Reshaping a minibinder against a ribonuclease P protein

The surface this binder covers runs from a helix across several strands to neighboring loops, mixing exposed hydrophobic side chains with serines and arginines. It belongs to the ribonuclease P protein component from Spirochaetales, and the minibinder is 66 residues long.

Target sequence: MGFGFSKDKRITESFEISKLFREGECFSCYGARLFLRSNGLEFNRVVFTLSRKYGTAVERNRSKRLSRECYRLIQNDLNQGFDFSLLVYPGNDTFLHRKNQIESLFSKAGILIKN

Starting binder: QDEQSIIRYYATALEYKSFLSEEGFEVFLSLKELLKTGDLSPKTRKELEEIQEEMEEKIIKEIESQ

Co-folded model of the target and the binder:
């Protein structure tokens, strides 16, 4: 559920998602992974994914929405010019846990801006 | 470990139901690393690159179905 923040920009073309998985760097934390690749644009783009055995359709939709909302809160704290995929496995689906997962991954990737 | 065994391993791995599962994704990452750093004959490299492409197609298909 959004708080009026800018909408996340998404990777829409299959060949670009394929390139991300082929060429991108992978970072991991408990329950989630991040694939990241430089894109040559002035903004970031994202795709939200789940593992196959995540859960019911309702649980999957909720998890993707949770990831999107957490990302929207942090997106302006990131260096720009990257495509990335966030892959989430079944686990603790609280807002705080997801936010911590996402922050950890972007910190490991070295694109989280410190203020 | 001979190159034919390596090709057979990854060709068999294409039978995984998902490369976004924890097990499937680790196999995908291992092939990616092998192609990046391995000392492979050109024939074997080509075979493994074709398998990698098939894994990527399955990943994309799974993402699009979500």

At the start, the binder's second helix lies over the target's Phe21, Arg33 and Phe35, its third helix runs along the target's Ser14, Ser18 and Arg22, and a binder loop reaches the target's Arg52 and Leu87. Every structure here is computed, and every gain, loss or tie is an estimate rather than a measurement. Each candidate carries one binder mutation and is compared with the parent, the best design so far, which it replaces only if it does better.

We begin in the third helix with E56V: probably a better binder. Glu56 hydrogen-bonds to the target's Ser18 and forms a salt bridge with its Arg22. Valine simply packs against both, while the binder's Glu53 takes over the salt bridge. The likely benefit is a compact nonpolar contact with the charge pairing preserved next door. This candidate becomes the parent.

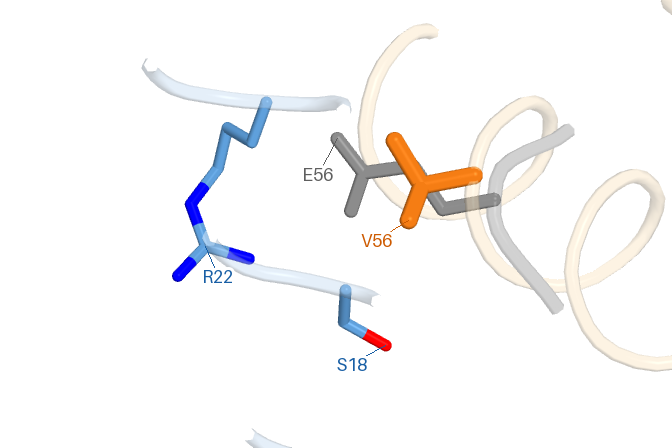
E56V beside the target's Ser18 and Arg22, with the old side chain in gray, the new one in orange and target residues in blue. Dashes in these pictures mark polar contacts in a single prediction; the text goes by what most predictions agree on, which may be fewer bonds.

I59V, a turn along that helix, is predicted to be unfavorable for binding. Both side chains touch the target's Phe21, but valine is a carbon shorter, and the binder's Phe25 also loses contact with that ring. Thinner packing seems to outweigh a new backbone hydrogen bond between the binder's Leu20 and the target's Arg52.

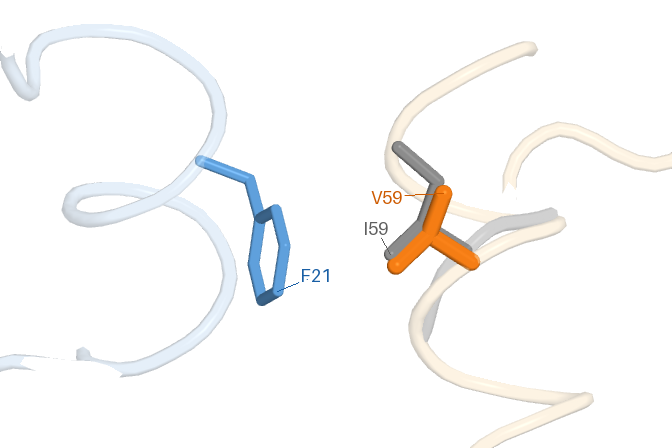
I59V with the target's Phe21.

The loop variant S18T behaves in the model as a binder equivalent to the parent. Serine and threonine both rest against the target's Arg52, and the extra methyl group brings no new contact.

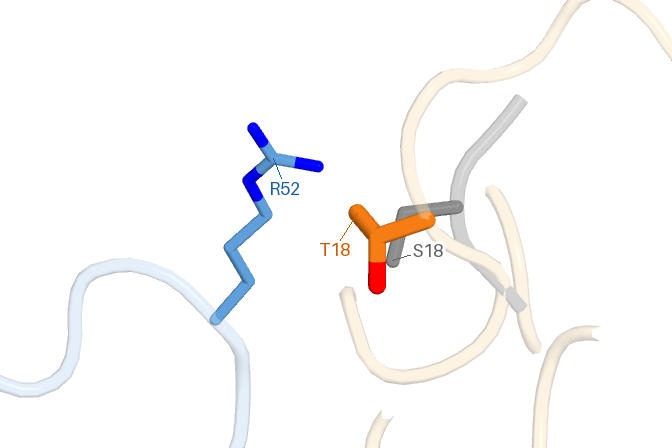
S18T with the target's Arg52.

Next is K32Y in the second helix: probably a much worse binder. Lys32 hydrogen-bonds to the target backbone at Phe21, Arg22 and Gly24 and packs against its Phe35. Tyrosine bonds to the backbone of Glu23 and Gly24 instead and leans on Arg22 and Glu23, while the binder's Glu53 loses its salt bridge. Lysine's charged tip can serve several carbonyls at a helix end, which a rigid ring with one hydroxyl presumably cannot match.

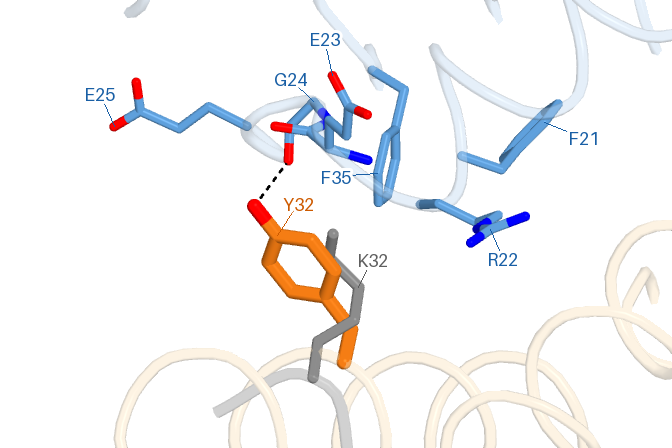
K32Y with the target's Phe21, Arg22, Glu23, Gly24, Glu25 and Phe35.

E22K, also in the second helix, is expected to be neutral for binding. Lysine packs against the target's Tyr89 just as glutamate does, so this contact appears indifferent to charge. Elsewhere, the binder's Lys17 gains a contact and its Lys32 drops a backbone hydrogen bond.

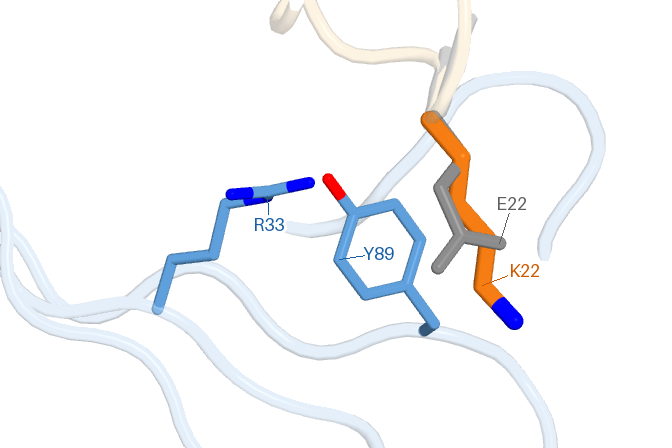
E22K with the target's Arg33 and Tyr89.

Variant E64N, in the third helix, is modelled as binding about as well as the parent. Glu64 hydrogen-bonds to the target's Ser14, which the shorter asparagine hardly reaches. That bond apparently contributes little.

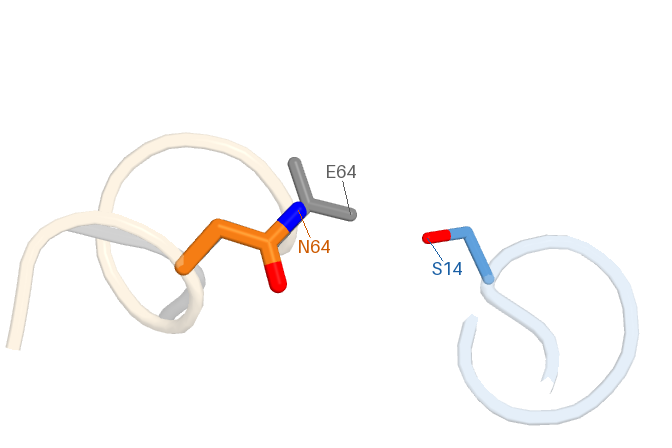
E64N with the target's Ser14.

Back in the second helix comes L29W: probably a neutral change. Leucine sits against the target's Cys26 and Phe35, whereas tryptophan meets its Glu25 and Cys26. The binder's Phe25 and Phe28 give up some hydrophobic contacts, while its Glu22 gains a salt bridge to the target's Arg33 and its loop makes new contacts. The gains and losses may simply cancel.

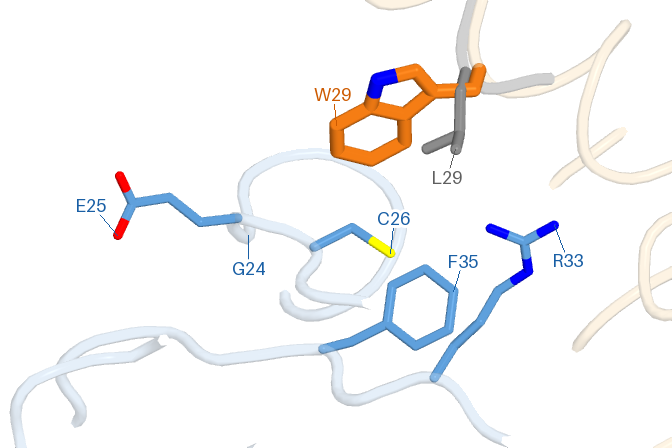
L29W with the target's Gly24, Glu25, Cys26, Arg33 and Phe35.

S21L, in the loop, is neutral for predicted binding. Serine only grazes the target's Tyr89. Leucine reaches the target's Arg52, and the binder's Leu20 adds a backbone hydrogen bond to that arginine, yet these extra contacts bring no clear benefit.

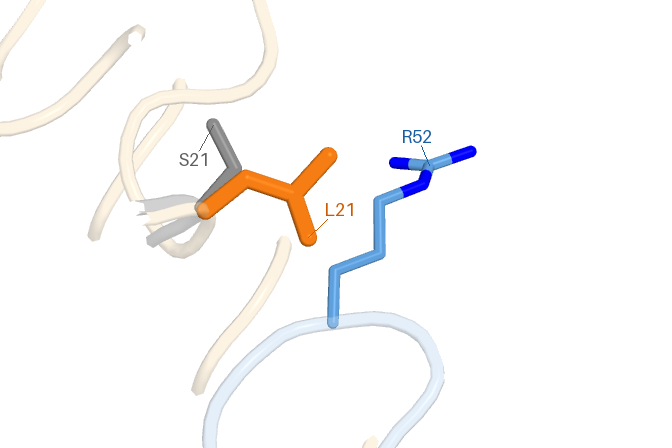
S21L with the target's Arg52.

Variant I60S, in the third helix, behaves as an improved binder in the prediction. Isoleucine packs against the target's Ile17 and Ser18. Serine keeps both contacts and adds hydrogen bonds to the target's Ser14 and Ser18, including one to the Ser14 backbone. The binder's Ile63 now reaches Ile17, and its Glu64 packs against Ser14, suggesting that a small polar residue lets the helices settle together. This is the new parent.

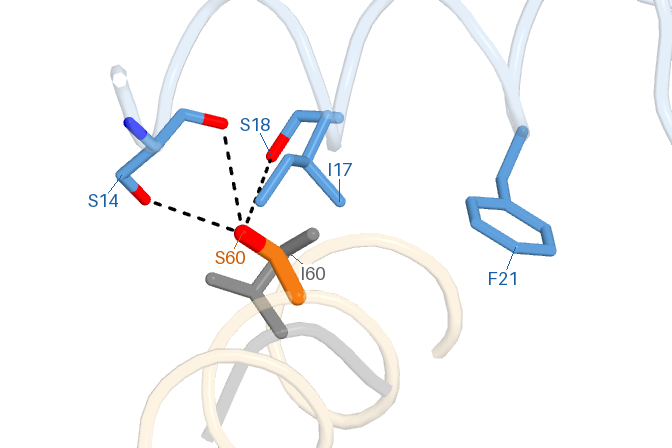
I60S with the target's Ser14, Ile17, Ser18 and Phe21.

At the same position comes S60L: probably a worse binder. Leucine touches the target's Ser14 and Ile17 but cannot make serine's side-chain hydrogen bonds, and the binder's Val56, Ile63 and Glu64 each lose a contact. With isoleucine and leucine both trailing serine, greasy bulk looks poorly suited to this spot.

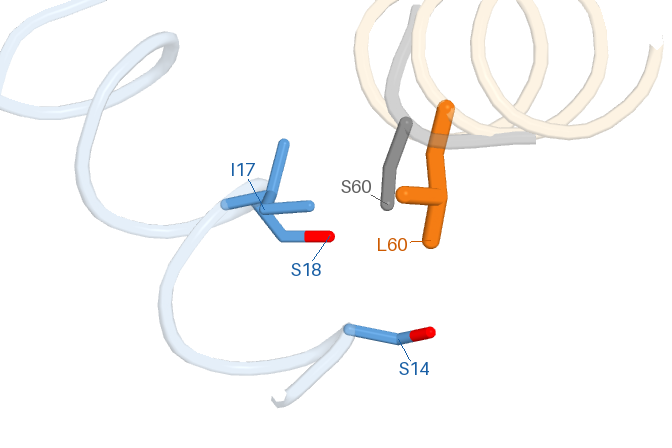
S60L with the target's Ser14, Ile17 and Ser18.

L20F, in the loop, is computed to be unfavorable for binding. Leucine packs against the target's Leu87. Phenylalanine lies against the target's Thr49 and Ser51 instead, with a backbone hydrogen bond to Arg52. The binder's Val56, Ser60 and Gln66 also lose contacts, so the larger ring may disturb the fit well beyond the loop.

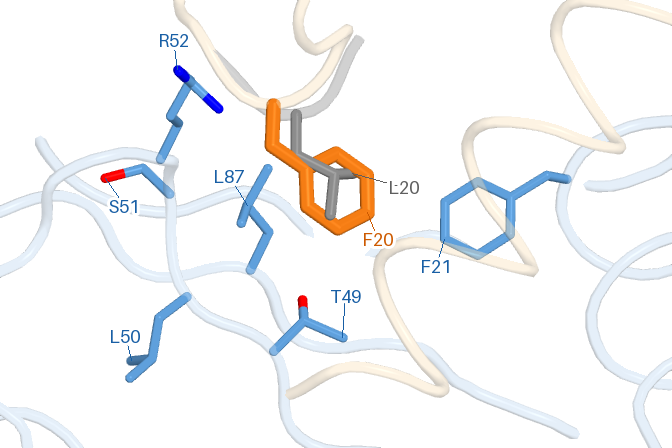
L20F with the target's Phe21, Thr49, Leu50, Ser51, Arg52 and Leu87.

Variant L20T is modelled as a compromised binder. Threonine keeps leucine's contact with the target's Leu87 and adds hydrogen bonds to its Arg52 and Tyr89. However, the binder's Phe25 comes away from Leu87, and its Val56 from the target's Phe21. Taken with the phenylalanine result, this suggests that leucine's shape matters more than added hydrogen bonds.

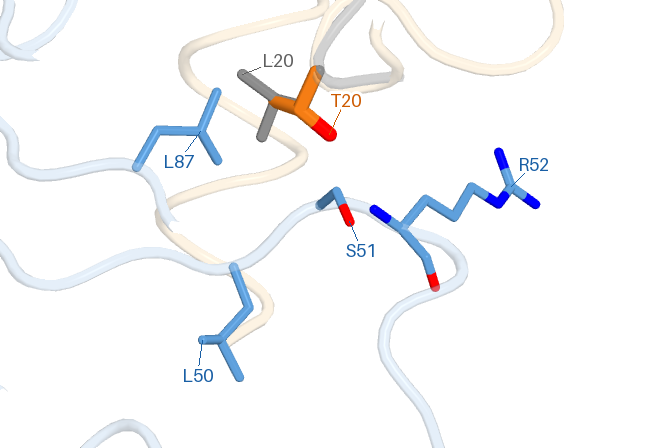
L20T with the target's Leu50, Ser51, Arg52 and Leu87.

Returning to the second helix, we have E22D: probably a neutral change. Aspartate retains glutamate's contact with the target's Tyr89 and adds a salt bridge to its Arg33. Exposed charge pairs often yield little because water competes for both partners, which may be the case here.

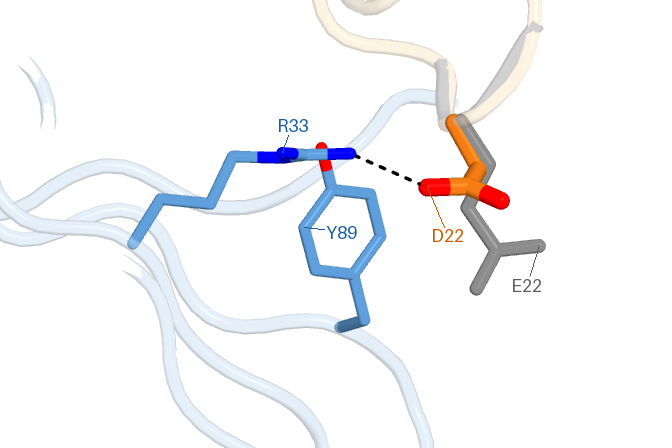
E22D with the target's Arg33 and Tyr89.

F25M, in the same helix, is predicted to be favorable for binding. Phenylalanine touches the target's Phe21, Arg33, Phe35 and Leu87, while methionine keeps only Arg33 and Phe35. The binder's Lys32 and Val56 lose some packing, and its Ser60 loses the bond to the target's Ser18. The contacts do not explain the gain, though a flexible chain might fit with less strain. This candidate becomes the parent.

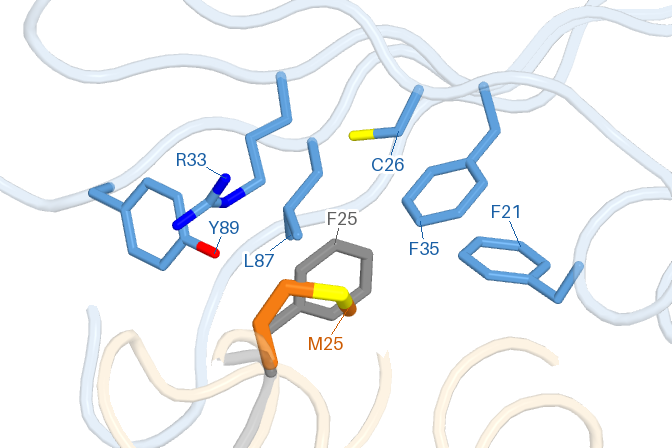
F25M with the target's Phe21, Cys26, Arg33, Phe35, Leu87 and Tyr89.

Variant S18T, retried on this parent, comes out as an equivalent binder in the model. Threonine again matches serine's contact with the target's Arg52. The binder's Ser60 regains its bond to the target's Ser18, while its Gln66 loses packing against the target's Leu50.

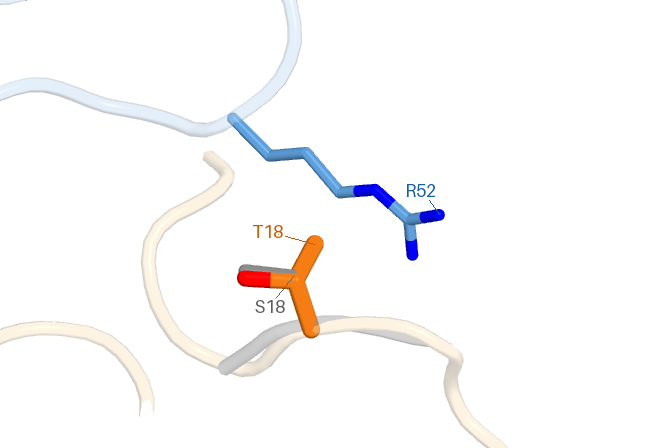
S18T with the target's Arg52.

Further along the loop is S21P: probably a neutral change. Serine skims the target's Ser51 and Tyr89, whereas proline packs against its Arg52. The binder's Leu20 and Ser60 gain hydrogen bonds, but Ser60 and Glu64 lose contacts with the target's Ser14, in what looks like an even trade.

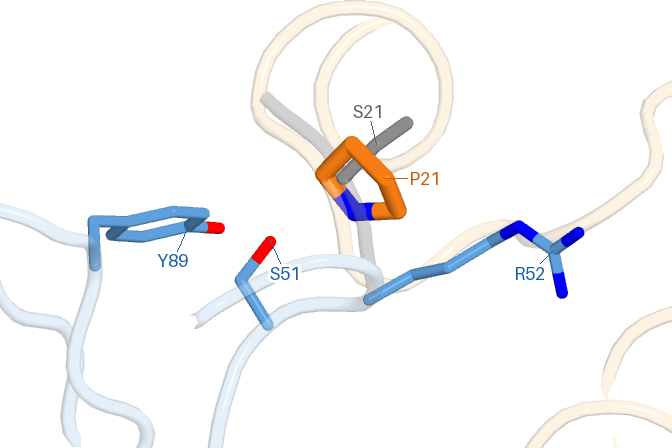
S21P with the target's Ser51, Arg52 and Tyr89.

The best design overall carries E56V, I60S and F25M. It is predicted to bind far better than the starting design, with a confidently modelled interface.

Final binder: QDEQSIIRYYATALEYKSFLSEEGMEVFLSLKELLKTGDLSPKTRKELEEIQEEMVEKISKEIESQ

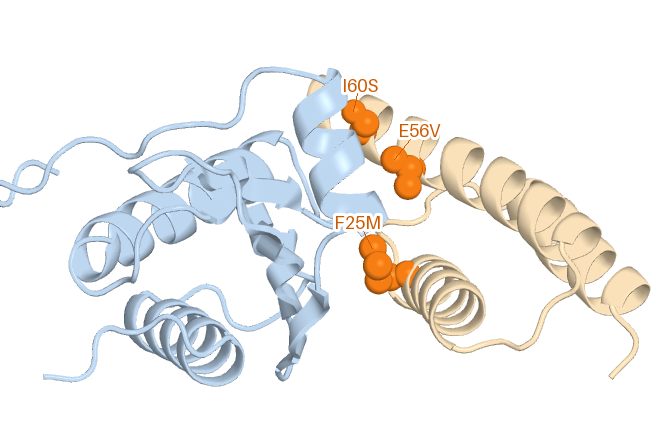
The final complex, with the target in pale blue, the binder in pale orange and side chains that differ from the start as orange spheres.

The predictions favor well-fitted hydrophobic side chains over the middle of this surface: leucine at binder position 20 against the target's Leu87, methionine at 25 against its Arg33 and Phe35, and isoleucine at 59 against its Phe21. The binder's Phe28 and Ile63 complete that packing, though neither is varied here. Along the target's helix, the predictions favor valine at binder position 56 with Glu53 pairing with the target's Arg22, a small hydrogen-bonding serine at 60 facing the target's Ser14, and lysine at 32 reaching the backbone at the helix end.

Binder positions 18, 21, 22, 29 and 64 tolerate the substitutions tried, without a predicted gain. The changes to avoid, by these estimates, are tyrosine at 32 above all, then bulky hydrophobic residues at 60, a shorter side chain at 59, and a ring or a small polar residue at 20.